Scientist: The target is glucan endo-1,3-beta-glucosidase 4 isoform X1 from Petrosaviidae, possibly just one domain: MHIQILGNNQTNLGRPPETDKMSSVRSRVLPSLLLFMLISLGSADGADLGRQWCIADEQATDELLQQALDWACGVGGADCRMIQPNKPCYLPNTLKDHASFAFNSYWQKFKNKGGSCYFSAAAMVTDLNPSHGSCQFESVP
The starting design is an 82-residue minibinder: LKLSPGELKELKAFYPKQLRLFGWQIGTLERRLDEANRAAANGDNSDANKARQRELIRQIAKTKAKRAAFIAFMTAFFKSQE

Structure prediction before any mutation:
């Protein structure tokens, strides 16, 4: 079960968290990791080249997921009609699956406009398409 | 290449999250393969289901190989920082 909360402009709930945390680790280590991965693994994954999705972290607490879901569905502007009863993304009826859909709906809309897949560390970016059954997760280039 | 203590701390925090992501990906693919295998056990011997089984097996193996390479690289890198 989840609750949509609207109309609160408080700092943490009413805005996406910090953009991608750009640390010196990223600038010093990630280029070497990327080169190693390209050399070791060959070409990128098949038909989903460059496509990514934002999903809930398995270790996020229910309290954090509920707060982030409410933000995404409310001021975040995710299309949360799809996770309502009798809609394609309602089942499985779990907070994690509903949050994953909402996080991705938000991120696909706003990733090129400063939005992030952070959600107070409750989200992860994946290159595995999370769509299932009639529930289709968007992926915008 | 030597990282500062702060940089190393950040990388050490990234490592378990990336491992959880690999775990989620592998688990998801394995559940899909189990569904396709059960369909085959119940008589779905279509070329479509056989192709789905083969592709899922390939994806699982590739994702496990990515995880193993990631673990090996990061283990060696952390050791180089001691």
Where do they meet?

Colleague: The binder's first helix crosses a target patch formed by Ile55, Asp57 to Gln59, and Ala123 to Ser131. Its N-terminal end and second helix meet the target's largely hydrophobic stretch from Ser24 to Asp45. All structures and binding outcomes here are computed, not measured.

Scientist: Does E7L+K66F compromise binding?

Colleague: Yes, severely, in the prediction. Binder Glu7 originally hydrogen-bonds to target Ser24 and pairs with Arg28, while binder Lys66 rests against target Leu41. With both charges replaced by hydrophobic groups, no reliable pose emerges, and neither change can be blamed alone.

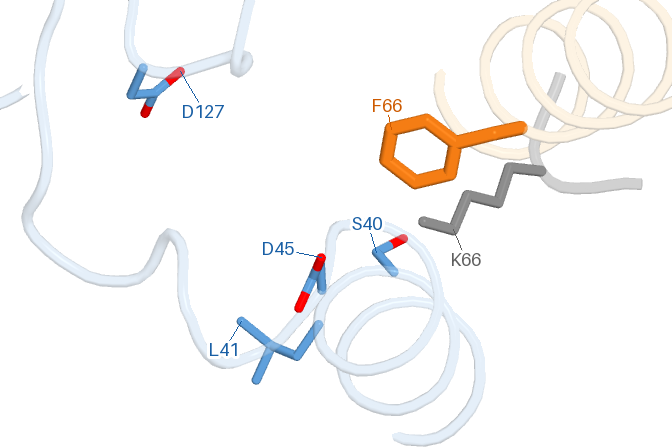
K66F near target Leu41, Asp45 and Asp127, with the old side chain gray, the new one orange and target residues blue. Dashes in these pictures mark polar contacts in a single prediction; the discussion ignores those that don't recur across predictions.

Scientist: Is binding better after L3W+E7T+L29W, or not?

Colleague: Not; it's predicted to be worse. In the binder's opening loop, Trp3 trades target Val29 for Pro31 and Leu34. Thr7 loses glutamate's contacts, while Trp29 still meets target Leu128. The binder shifts, perhaps to accommodate the rings, and its Gln25 loses hydrogen bonds to target Thr126 and Asp127.

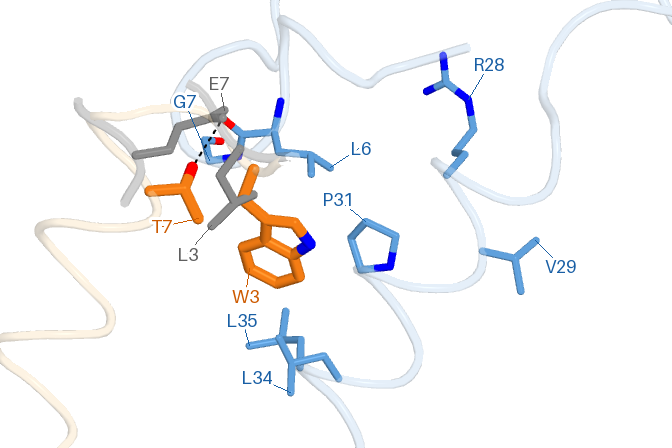
E7T and L3W near target Arg28, Val29, Pro31 and Leu34.

Scientist: Would L21V+G23R be a gain or a loss?

Colleague: A large predicted gain, making this the template. On the first helix, Val21 keeps leucine's packing against target Met124 and Thr126. Arg23 forms a salt bridge with target Glu58, where glycine offered nothing. Binder Arg20 and Trp24 add contacts too. The bridge may help, as may replacing a flexible glycine in a helix, but neither change is isolated.

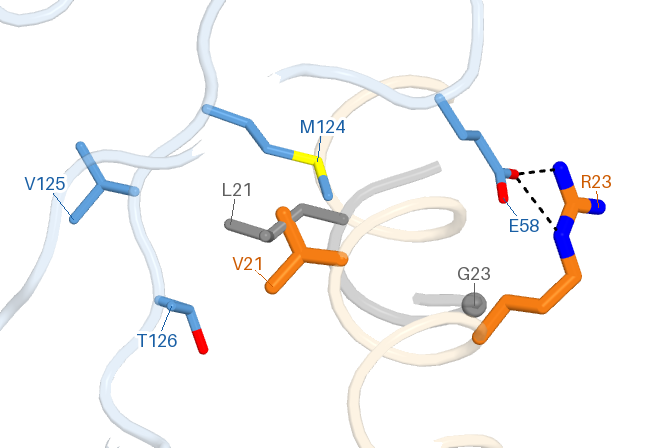
L21V and G23R beside target Glu58, Met124 and Thr126.

Scientist: Should I prioritize E7H+L11I?

Colleague: No particular reason; predicted binding is about the same. Early in the first helix, position 7 moves from target Val25 to Val29, and Ile11 loses leucine's contact with target Leu33. This end seems to tolerate a shifted pose.

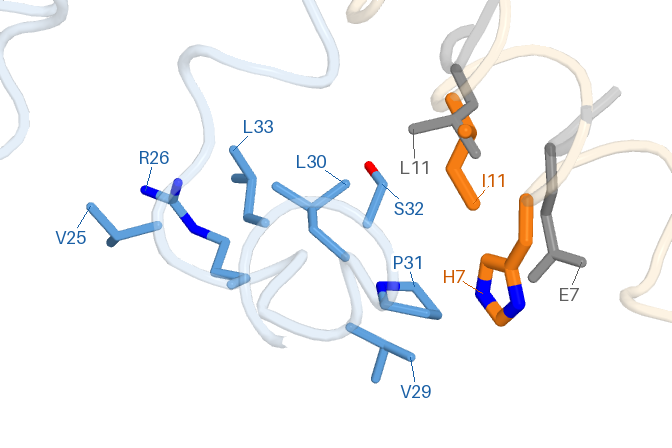
L11I and E7H near target Val25, Val29 and Leu33.

Scientist: Does K17Y+W24L+A69Q reduce the binder's hold?

Colleague: Yes, the modelled hold falls sharply. Tyr17 loses lysine's salt bridge to target Asp57 and hydrogen bond to the Ala123 backbone. Binder Trp24 spans target Ile55, Met124, Thr126, Leu128 and Pro130; the smaller leucine reaches only the first two. On the second helix, Gln69 only grazes target Leu41, where alanine packed.

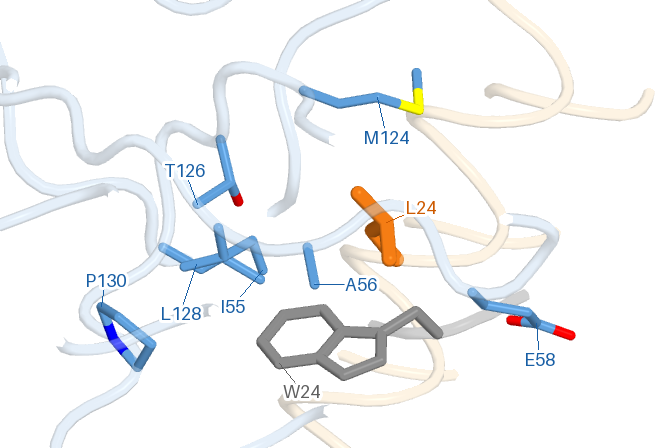
W24L among target Ile55, Met124, Thr126, Leu128 and Pro130.

Scientist: Tell me if R23K+R32K compromises binding.

Colleague: It does, as modelled. Lys23 scarcely reaches target Glu58, and Lys32 loses arginine's hydrogen bonds to the target backbone at Asn129 and Ser131. Lysine keeps the charge but is shorter and has fewer hydrogen-bond donors, which may matter here.

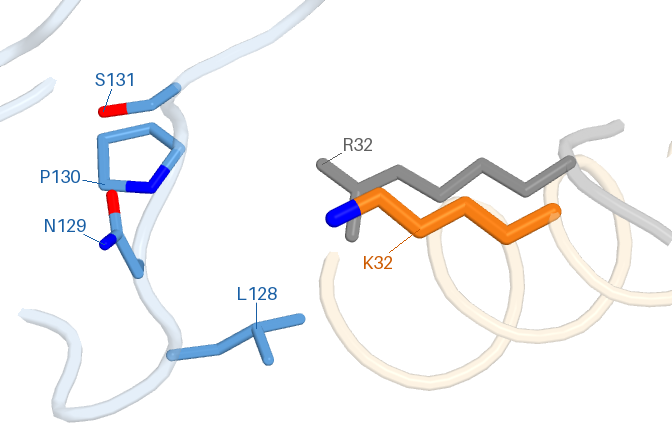
R32K beside target Asn129, Pro130 and Ser131.

Scientist: Is binding better after E7P+F14Y?

Colleague: Not better; essentially unchanged in the prediction. Pro7 meets target Val29 instead of Val25, and Tyr14 reaches target Met22, where phenylalanine had no steady partner. The pose shifts, and proline's position near the helix's start may explain why it's tolerated.

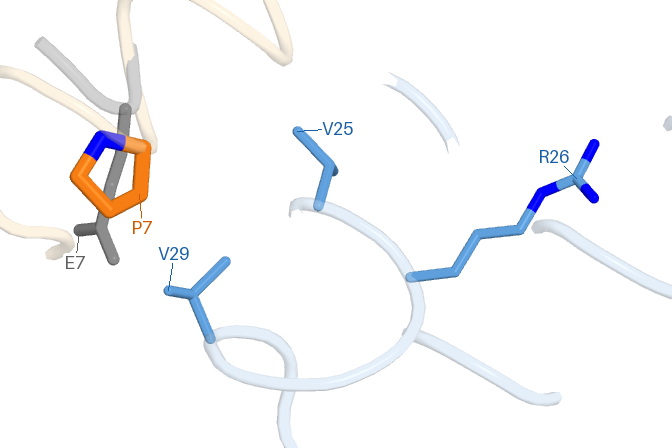
E7P near target Val25, Arg26 and Val29.

Scientist: Is E10Q+R23N a gain or a loss?

Colleague: Neither, by prediction. Gln10 hydrogen-bonds to the backbone of target Lys21, a contact glutamate lacked, while Asn23 gives up the bridge to target Glu58. Either these offset each other or that bridge is less important than it looks.

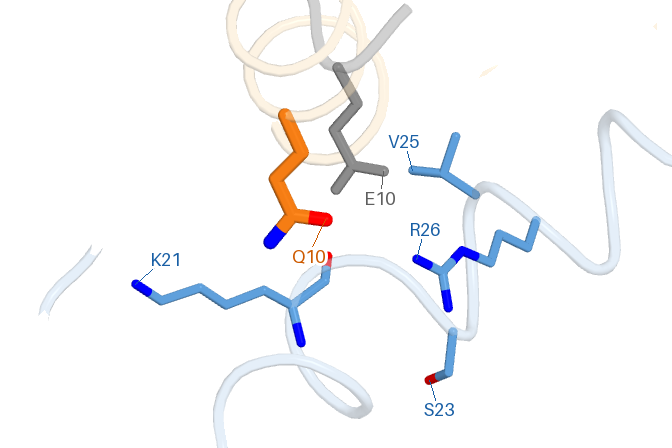
E10Q near target Lys21, Ser23 and Val25.

Scientist: Should I prioritize Q25M+K66L?

Colleague: No, predicted binding falls steeply, and no dependable pose remains. In the template, binder Gln25 hydrogen-bonds to target Thr126 and Asp127, and binder Lys66 also pairs with Asp127. Hydrophobic replacements plausibly leave that carboxylate without partners.

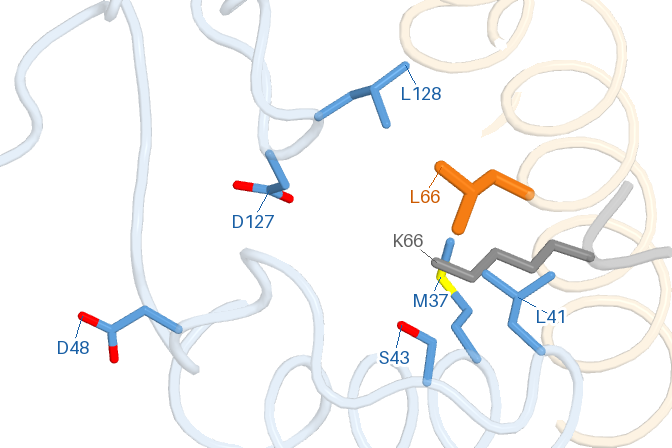
K66L near target Leu41, Asp127 and Leu128.

Scientist: Does E7H+F73W loosen the hold?

Colleague: No, the computed hold is about the same. His7 again swaps target Val25 for Val29. On the second helix, Trp73 meets target Met37 in place of phenylalanine's Leu33 and Phe36, apparently an even hydrophobic exchange.

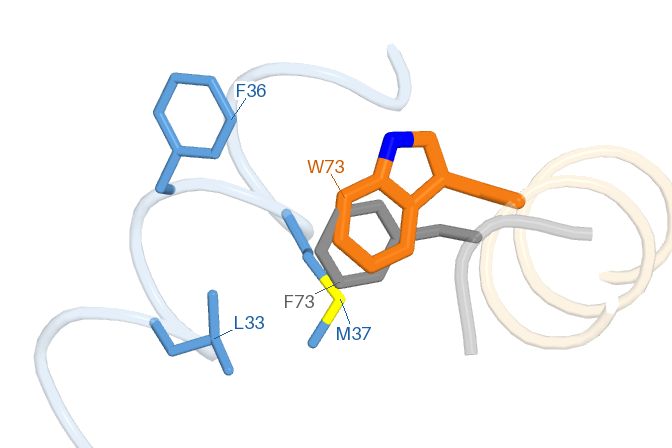
F73W beside target Leu33, Phe36 and Met37.

Scientist: Does E7Q+L11Y compromise binding?

Colleague: No, predicted binding stays intact. Gln7 leaves target Val25, and Tyr11 replaces packing on target Leu33 with a hydrogen bond to the Val29 backbone. The binder shifts again at little apparent cost.

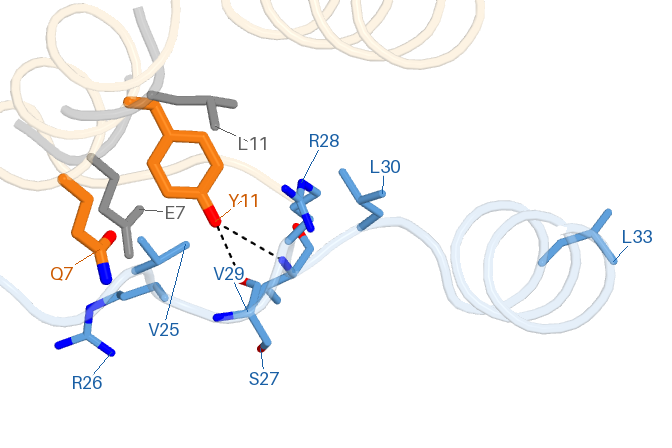
L11Y and E7Q near target Val25, Val29 and Leu33.

Scientist: Is binding better after K17R+R20M, or not?

Colleague: It's predicted to be far worse. Arg17 keeps the bridge to target Asp57 and adds a hydrogen bond to the Ala121 backbone, though it leaves Met124. Met20 still touches target Gln59 but loses arginine's hydrogen bond there and its bridge to Asp57. Binder Arg23 also loses target Glu58. I suspect this acidic loop needs the charge at position 20.

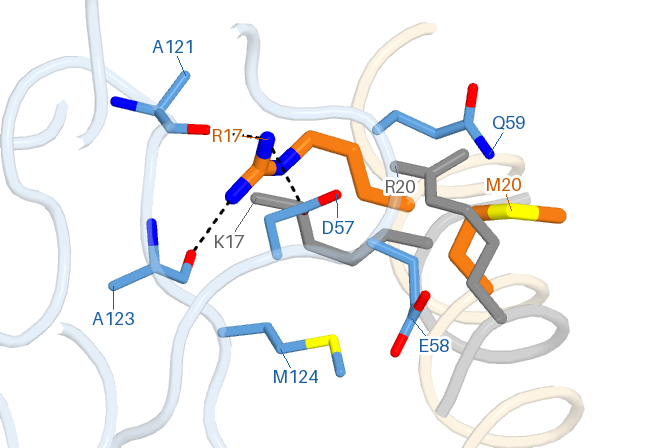
K17R and R20M near target Asp57, Glu58, Gln59 and Ala121.

Scientist: Would V21L+Q25K be a gain or a loss?

Colleague: Neither, as modelled. Leu21 packs as valine does. Lys25 replaces glutamine's hydrogen bonds with a salt bridge to target Asp127, still touching Leu128. That may offset the bridges lost by binder Lys17 and Lys66.

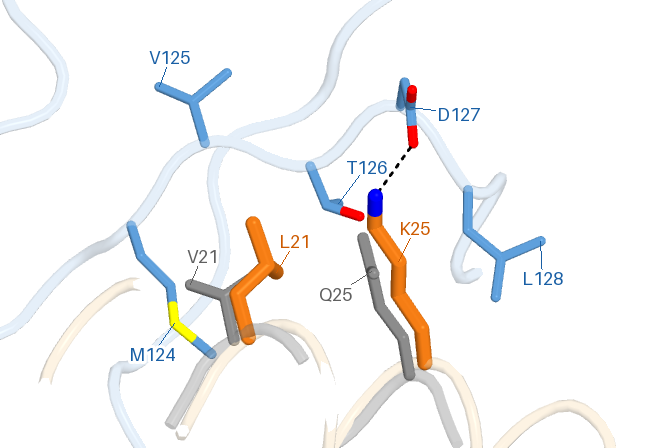
Q25K and V21L beside target Met124, Thr126, Asp127 and Leu128.

Scientist: Should I prioritize V21I+Q25M?

Colleague: No, expected binding drops a long way. Ile21 keeps valine's contacts, and Met25 touches target Leu128 but cannot bond to Asp127 as glutamine does. The same two bridges disappear as in the previous mutant, now without compensation. That suggests position 25 needs a polar tip, though isoleucine may contribute.

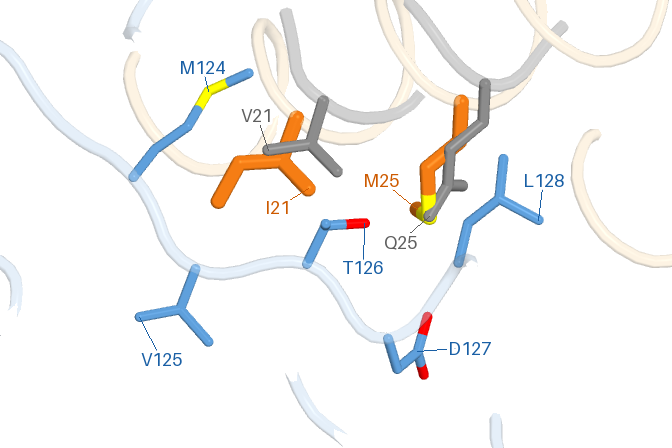
Q25M and V21I beside target Met124, Thr126, Asp127 and Leu128.

Scientist: Does L3V+T28I+F70M reduce the hold?

Colleague: Yes, the predicted hold is weaker. Val3 leaves target Val29, Ile28 keeps threonine's contact with target Leu128, and Met70 moves from target Met37 to Leu38 and Leu41. The pose shifts, and binder Lys66 loses both target Leu41 and Asp127. The contacts don't single out a cause.

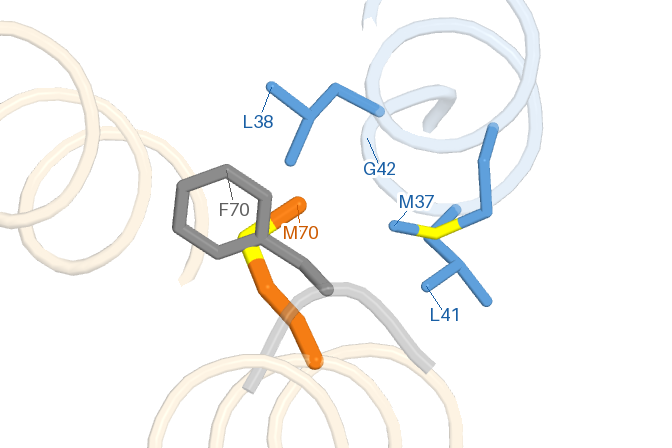
F70M near target Met37, Leu38 and Leu41.

Scientist: Tell me if L11M+W24E compromises binding.

Colleague: Yes, heavily by prediction, with no trustworthy pose. Met11 replaces a leucine that touches target Leu33, but other changes there are tolerated. Glu24 is the likelier cause: it removes the broad ring and puts negative charge on a largely hydrophobic patch near target Glu58.

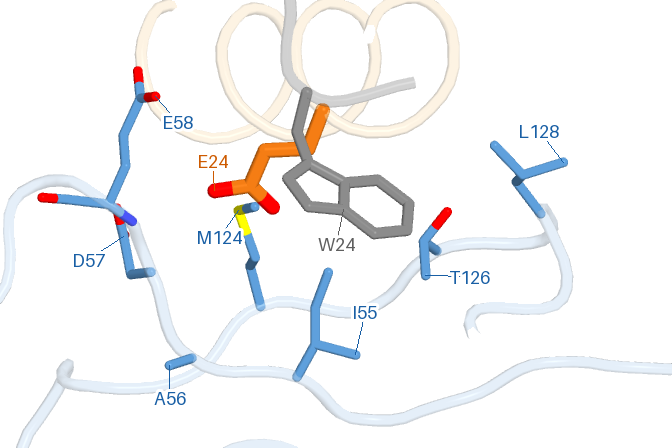
W24E laid onto the template's pose, among target Ile55, Glu58, Met124 and Leu128.

Scientist: Is binding better after E10D+M74I?

Colleague: Not better; the prediction hardly moves. Neither original residue has a steady partner. Asp10 now touches target Val25, and Ile74 brushes target Leu38, while the shifted binder sheds other peripheral contacts.

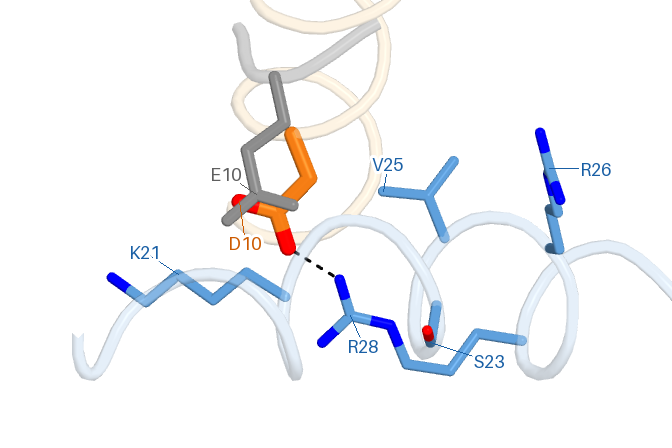
E10D near target Lys21, Val25 and Arg28.

Scientist: Is P16E+Q25K+R38E a gain or a loss?

Colleague: A predicted gain, so this becomes the template. Lys25 again bridges to target Asp127, which binder Lys66 releases, but this time binder Lys17 keeps its bridge. Positions 16 and 38 have no steady target contact before or after. Removing a proline may steady the first helix; since Q25K brings no net gain alongside V21L, it can't take sole credit.

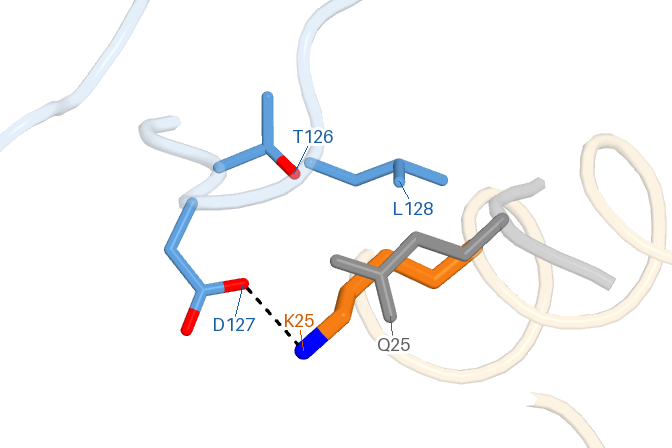
Q25K beside target Thr126, Asp127 and Leu128.

Scientist: Should I prioritize E10K+R32K+F77L?

Colleague: No particular reason; predicted binding is similar. Lys10 mostly withdraws from target Lys21, and Leu77 loses phenylalanine's packing on target Val29. Lys32 keeps the backbone hydrogen bond to target Ser131 but not Asn129, so arginine seems replaceable in this setting.

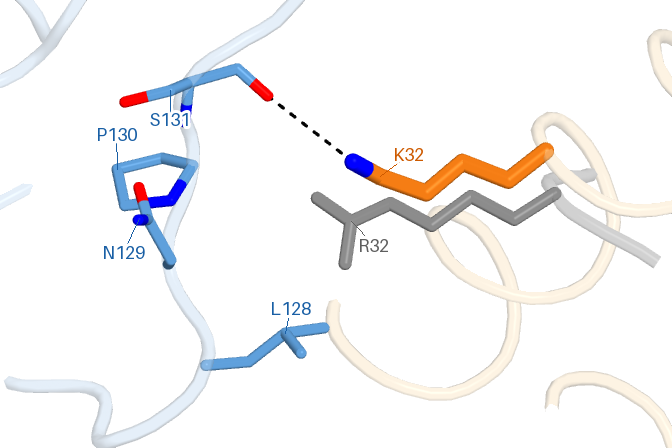
R32K beside target Leu128, Asn129 and Ser131.

Scientist: Which design comes out best overall?

Colleague: The one carrying P16E+L21V+G23R+Q25K+R38E, with a confidently modelled interface and far better predicted binding than the start: LKLSPGELKELKAFYEKQLRVFRWKIGTLERRLDEANEAAANGDNSDANKARQRELIRQIAKTKAKRAAFIAFMTAFFKSQE

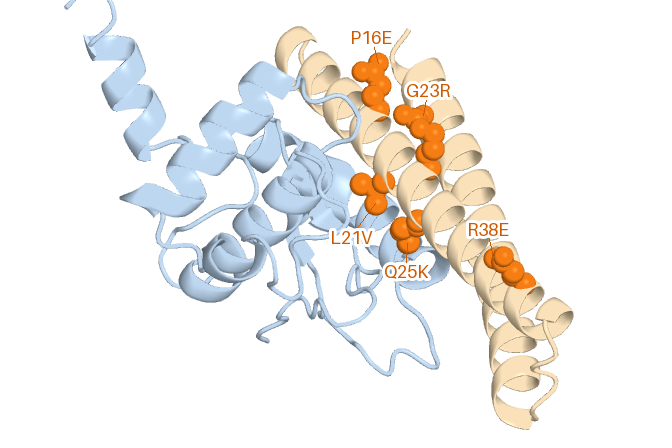
The final complex, with the target pale blue, the binder pale orange and side chains that differ from the start as orange spheres.

Scientist: So what does this target want from a binder?

Colleague: The predictions favor a first helix with a hydrophobic center and basic flanks. Binder Trp24 covers the target patch from Ile55 to Pro130, with valine or leucine at 21 against Met124 and Thr126. Binder Lys17 and Arg20 pair with target Asp57, and lysine or glutamine at 25 serves target Asp127. Binder Arg23 reaches target Glu58 and Arg32 bonds to the target backbone, though each is replaceable in some combinations. Binder positions 7, 10, 11 and 73 are more forgiving.

The predictions disfavor mutants that shrink or charge Trp24, remove the positive charge at 17 or 20, or put hydrophobic residues at 25 or 66. Those changes all come in combinations, so their individual roles remain inferences.